Editing a minibinder against Mini-ribonuclease 3

The target is Mini-ribonuclease 3 from Halanaerobiaceae.

Target sequence: MGEGLKIMEEQEARLLSPGLLAYIGDSIYEVMARDYLLKKGYRSLNELHQYTVKIVNASAQAKALRKLEASLSKKELSIVRRGRNYKGGNIPANSSVIDYRMSTGLEALFGYHYLSGNYERLDFIWEKIVEVLFEE

Starting binder: MSSSSESLFAEYRSLFSQAVASSKLADEKGLEDDDDIFELTDKLADQLNDFYDRIAKDPDSPEISAMKDSIKSTHSKLMSLLSQ

In silico complex, binder last:
Amino acid sequence: MGEGLKIMEEQEARLLSPGLLAYIGDSIYEVMARDYLLKKGYRSLNELHQYTVKIVNASAQAKALRKLEASLSKKELSIVRRGRNYKGGNIPANSSVIDYRMSTGLEALFGYHYLSGNYERLDFIWEKIVEVLFEE
Amino acid sequence: MSSSSESLFAEYRSLFSQAVASSKLADEKGLEDDDDIFELTDKLADQLNDFYDRIAKDPDSPEISAMKDSIKSTHSKLMSLLSQ
Repeated sequence: MGEGLKIMEEQEARLLSPGLLAYIGDSIYEVMARDYLLKKGYRSLNELHQYTVKIVNASAQAKALRKLEASLSKKELSIVRRGRNYKGGNIPANSSVIDYRMSTGLEALFGYHYLSGNYERLDFIWEKIVEVLFEE
Repeated sequence: MSSSSESLFAEYRSLFSQAVASSKLADEKGLEDDDDIFELTDKLADQLNDFYDRIAKDPDSPEISAMKDSIKSTHSKLMSLLSQ
């Protein structure tokens, strides 16, 4: 996963720019979505692409985050809040501002845990997201 | 100025390290749940990010000195709370 397996100190990861946390968290979230779909047995690249987009788009992430918040620690809520308040990114023309801000919060949370080496926590959070997106 | 920018980035790294140390101290004291500690830590993180961005985009900006002072002020407030 990461080169050298050098885990960043949690306190350092906490203080990184939300944009940097979301930068790497966007990739981690996408990897976890693609991994999930392959393990469910999807074998068509067109299907995988279509379903991945449904999981990783800003609206889906915002929906997931709204229900996930009850499961987050105070520190995790702080990371999410800073990501939601981050104004340095470009909002895609086809996204609502609110959904984009929420998605940055969720991605910052993923980046924080990935850099801190909290992989079991990432798996837990991912399982909750799957419950929200697929068990309605 | 390459030399000027290097000096400012060194100041950023020093201030960032101090912020990490204060966050570790908060954890040691069990004060991570305190709302004031969370708020000051979040503010400090945002101020450090803005400082880095300003140095990278315009190291001659007249606002850099004030940004540095604001970081030091926020950090001092955080350390004051952690000293209680």

All structures and binding effects here are computed; none has been measured.

1. Problem: With the starting binder as the current lead, might a design carrying E32K, D33L and F38E be expected to bind more poorly? Solution: Yes, poorer binding is expected. Binder F38 lies against target R14, K74, K75 and S78, whereas glutamate only forms a salt bridge with R14. In the binder's loop, L33 loses a backbone hydrogen bond to target K74, and K32 brings positive charge near target K75.

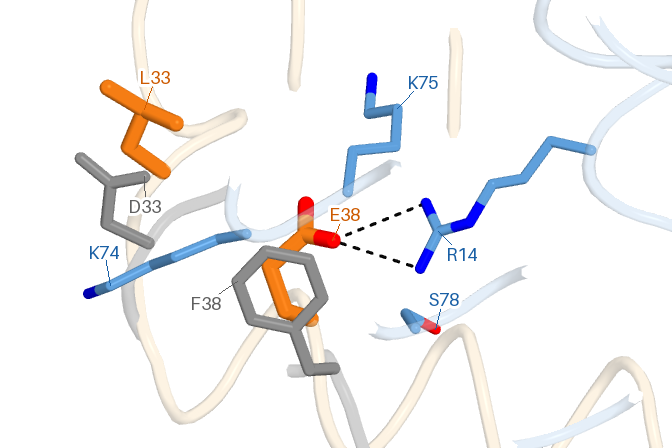
F38E and D33L are shown with target R14, K74, K75 and S78, with old side chains gray, new ones orange and target residues blue. Here and below, any dashes link polar atoms that lie close in one sampled model; only those that persist from model to model count as bonds in the text.

2. Problem: Do D27P, D35E and F38Y hurt predicted binding? Solution: Yes, they do. Binder E35 adds a salt bridge to target R81, but Y38 loses target S78. Proline removes binder D27's hydrogen bond to target Q11 and salt bridge to K75, and may strain the first helix.

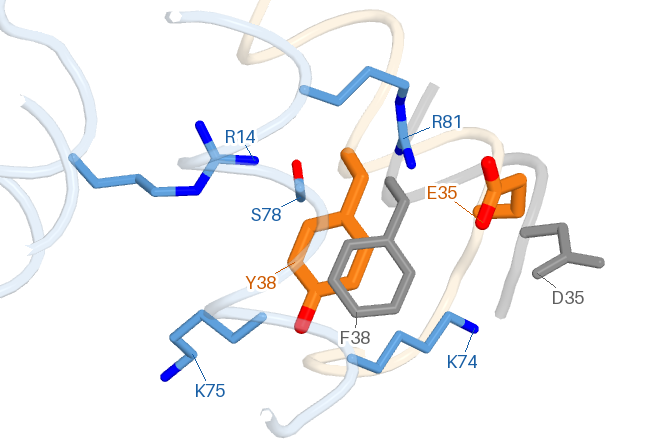
F38Y and D35E are shown with target R14, K74, K75, S78 and R81.

3. Problem: Do F16Y, K24T and A45F leave predicted affinity intact? Solution: No, it drops sharply. Binder F16 and A45 originally rest against target L15, and K24 pairs with target E9. Larger rings might crowd L15, but the complex cannot be modelled reliably, so the cause is uncertain.

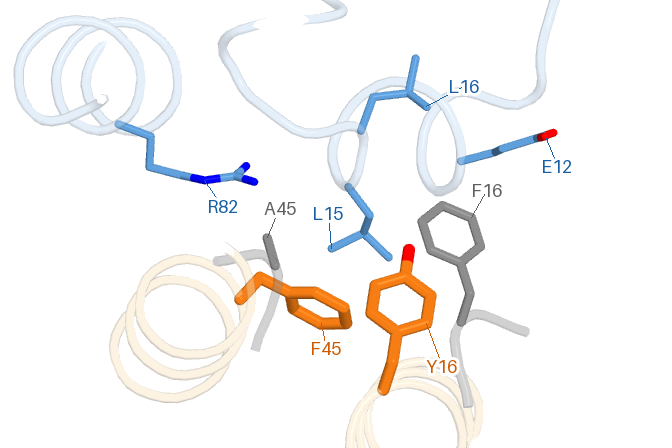
A45F and F16Y are shown with target E12, L15, L16 and R82.

4. Problem: Might the design with F16K, K24F and F38L be expected to bind more poorly? Solution: Yes, it should. Binder K16 pairs with target E12 but gives up L15, while F24 cannot keep the salt bridge to target E9. Binder L38 reaches only target K74 and K75, suggesting that greasiness alone cannot replace the broad ring.

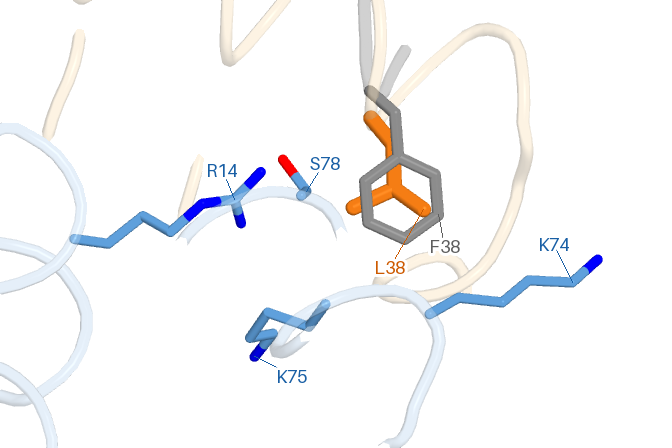
F38L is shown with target R14, K74, K75 and S78.

5. Problem: Do F16D, K24A and D42E hurt predicted binding? Solution: Yes, severely. Binder E42 bridges target R14, R81 and R82, where aspartate bridged only R14. However, binder D16 hardly reaches target L15, A24 loses target E9, and F38 slips off target R14 and K75. These losses seem to outweigh the new charge pairs.

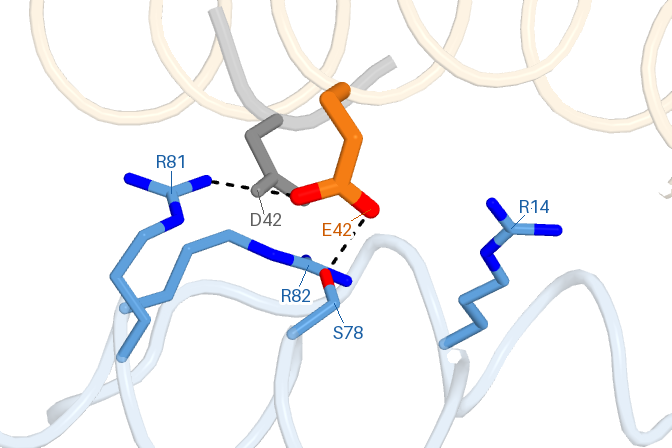
D42E is shown with target R14, S78, R81 and R82.

6. Problem: Do V20E, S23A and F38Y preserve predicted affinity? Solution: No, it falls. Binder E20 loses valine's contact with target L15 and puts negative charge beside target E12. Binder Y38 loses target K74 and K75, while A23 meets target Q11 as serine did.

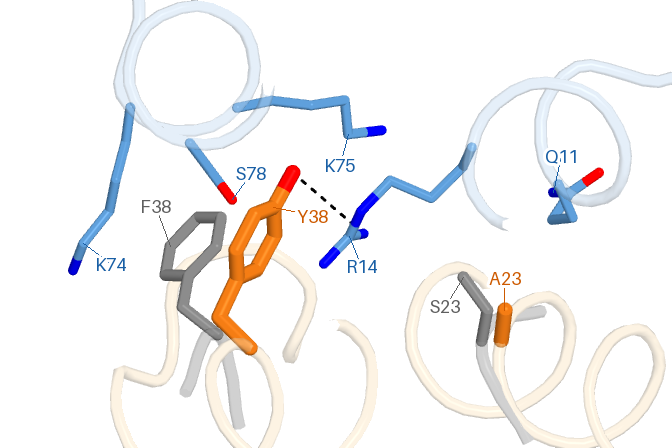
F38Y and S23A are shown with target Q11, R14, K74, K75 and S78.

7. Problem: Should we expect poorer binding with T41Y, D42M and A45V? Solution: Yes, poorer binding is predicted. Uncharged binder M42 loses the salt bridge to target R14 and the hydrogen bond to S78. Binder Y41 contacts target L15 instead of R14, and V45 stays on L15. The binder shifts, perhaps to fit the added bulk, and its F38 loses most of its partners.

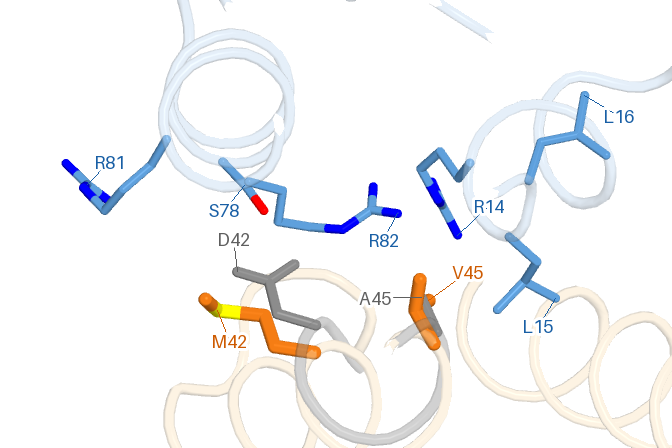
D42M and A45V are shown with target R14, L15, L16, S78, R81 and R82.

8. Problem: Do D33E, T41I and D53N hurt predicted binding? Solution: No, they help, and this design becomes the current lead. Binder I41 lies against target R14 as threonine did, and may better suit the nonpolar stem of that arginine. Binder E33 loses the backbone hydrogen bond to target K74, and position 53 has no lasting contact before or after. The contacts do not reveal which edit helps.

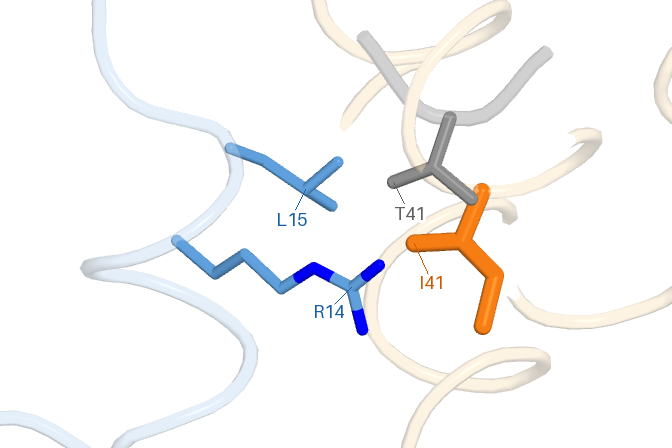
T41I is shown with target R14 and L15.

9. Problem: Do F16K, E33K and F38Y leave the current lead's predicted affinity intact? Solution: No, it drops steeply. Binder K16 only grazes target L15 and L16, which phenylalanine covered. Binder K33 loses even light contact with target K74 and K75, possibly through repulsion. Binder Y38 gains a hydrogen bond to the backbone of target K74, but loses one to R14 and its contact with S78.

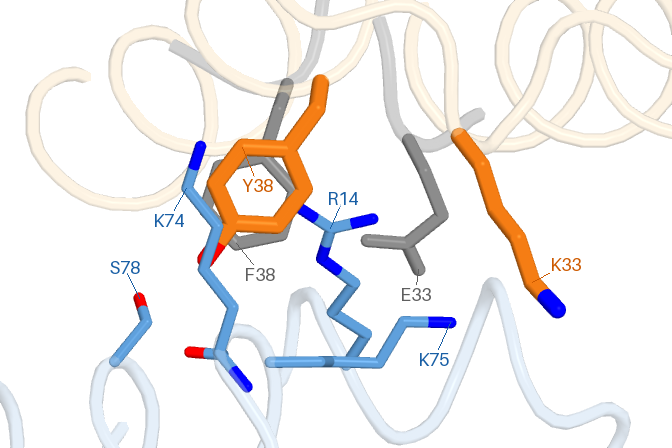
F38Y and E33K are shown with target R14, K74, K75 and S78.

10. Problem: Might the design with S23A, F51L and S70A be expected to bind more poorly? Solution: No; binding should be similar, and the current lead stays. Binder A23 still meets target Q11, so the serine hydroxyl appears dispensable. Binder positions 51 and 70 make no lasting target contact in either form.

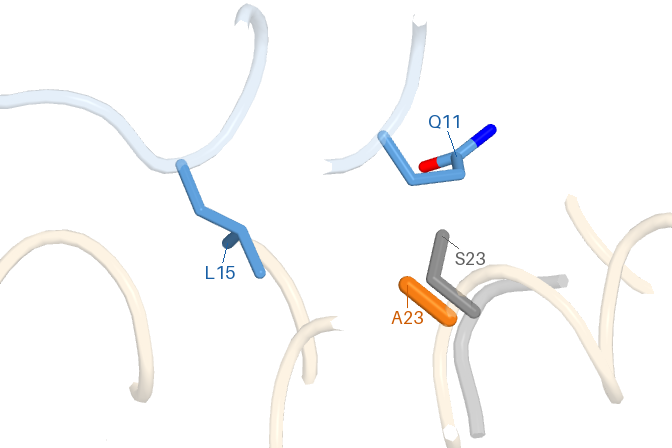
S23A is shown with target Q11 and L15.

11. Problem: Do E33D, F38E and N49S hurt predicted binding? Solution: Yes, they weaken it. Binder E38 again trades the ring's broad contact for a salt bridge to target R14, a likely cost. Binder D33 only brushes target K74, S49 stays against target S17, and unedited E32 loses its pairing with target K75.

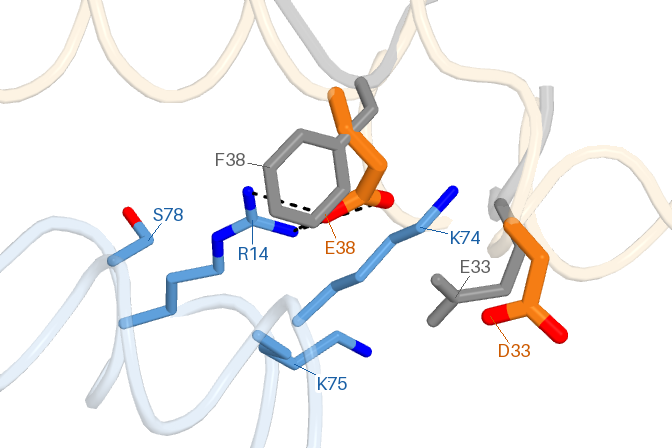
F38E and E33D are shown with target R14, K74, K75 and S78.

12. Problem: Does predicted affinity survive V20K, I41P and D42H? Solution: No, it falls greatly. Binder K20 pairs with target E9 and E12 but leaves L15. Binder H42 keeps the hydrogen bond to target S78 but loses the salt bridges to R14 and R81. Binder P41 loses target R14 and may distort the second helix.

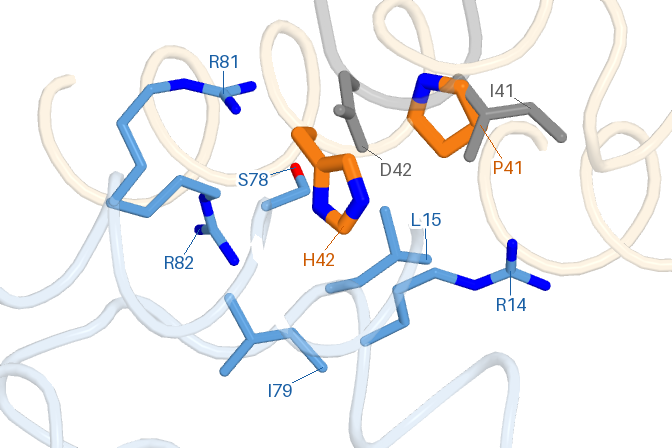
D42H and I41P are shown with target R14, L15, S78, R81 and R82.

13. Problem: Might the design with S23A, Y52Q and A56M be expected to bind more poorly? Solution: No; it should bind better, and it becomes the current lead. Binder A23 stays on target Q11, Q52 newly grazes target S17, and M56 has no lasting contact. Elsewhere, binder V20 reaches target Q11, A45 meets target R82, and D46 pairs with target R81. A subtle reseating may explain the gain, but S23A also appeared in designs that brought none, and no edit is isolated.

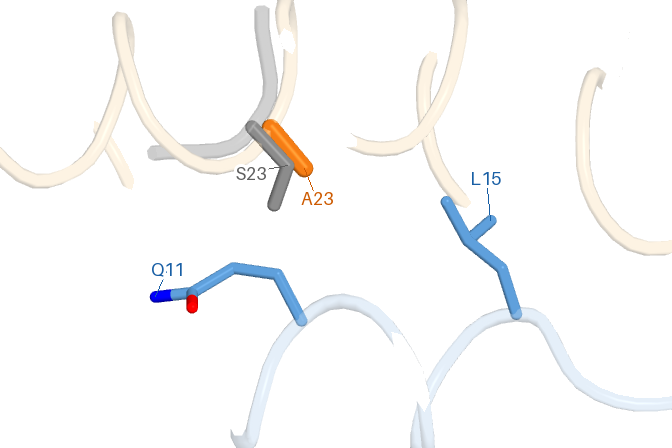
S23A is shown with target Q11 and L15.

14. Problem: Do F9L, K43R and R54E hurt predicted binding? Solution: No, it is essentially unchanged, and the current lead stays. None of these binder positions touches the target consistently before or after, which may be why even a charge reversal is tolerated.

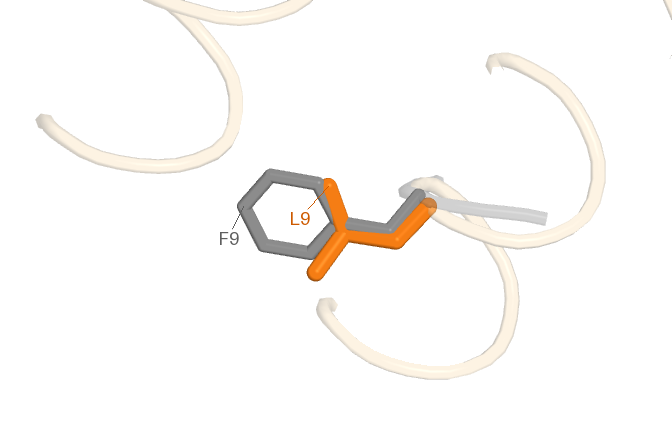
F9L is shown with no target residue near enough to draw.

15. Problem: Do D27T, E32K and F38I leave predicted affinity intact? Solution: No, it drops markedly. Binder K32 loses glutamate's salt bridges to target R14 and K75, whose charge it now shares. Binder I38 only skims target R14, abandoning the rest of the ring's patch. Binder position 27 touches target Q11 lightly either way.

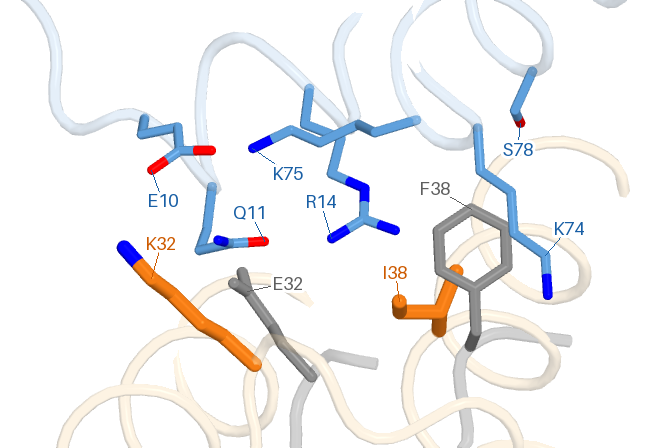
F38I and E32K are shown with target E10, Q11, R14, K74, K75 and S78.

16. Problem: Is poorer binding expected with F38N, D46E and N49M? Solution: Yes, binding should weaken. Binder N38 offers a hydrogen bond to target R14 in place of broad packing. Binder E46 keeps its charge yet loses target R81 and R82, suggesting that length matters. Binder M49 touches target S17 and Y86 but loses the hydrogen bond to S17.

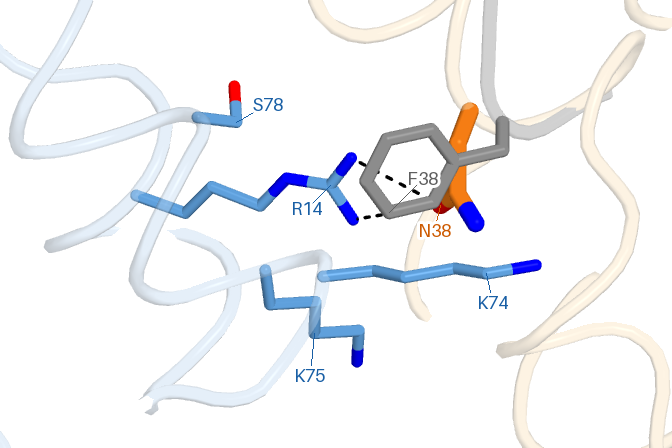
F38N is shown with target R14, K74, K75 and S78.

The best overall is design 13, which carries S23A, D33E, T41I, Y52Q, D53N and A56M. It is predicted to bind far better than the starting binder, with a confidently modelled interface.

Final binder: MSSSSESLFAEYRSLFSQAVASAKLADEKGLEEDDDIFELIDKLADQLNDFQNRIMKDPDSPEISAMKDSIKSTHSKLMSLLSQ

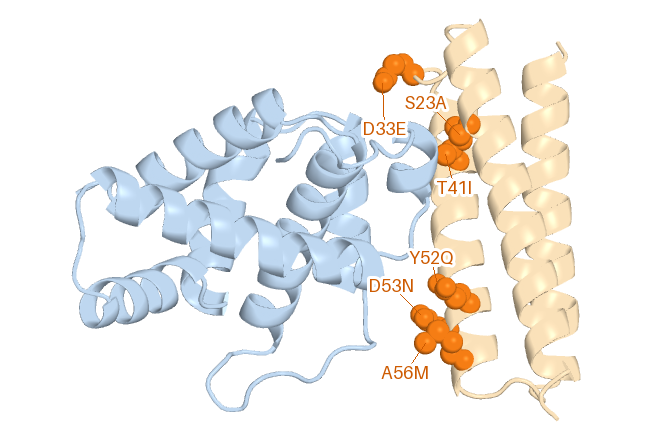
The whole final complex shows the target in pale blue, the binder in pale orange and side chains that differ from the start as orange spheres.

Because edits came in groups, the lessons for single positions are inferences. The predictions favor nonpolar binder side chains around target L15: phenylalanine at 16, valine at 20 and a small alanine at 45. They favor phenylalanine at binder 38, spread across target R14, K74, K75 and S78, with isoleucine at 41 against R14. Every design replacing binder F16 or F38 is predicted to bind worse, even with tyrosine.

Around this core, the predictions favor acids facing the target's positive residues: binder E32 toward R14 and K75, D35 toward K74, D42 toward R14 and R81, and D46 toward R81. Binder N49 supplies a hydrogen bond to target S17, while A23 and K24 lie against target Q11. The predictions disfavor lysine at binder 32 or 33, proline in the contacting helices, added bulk at 45, and trading nonpolar packing for a new salt bridge.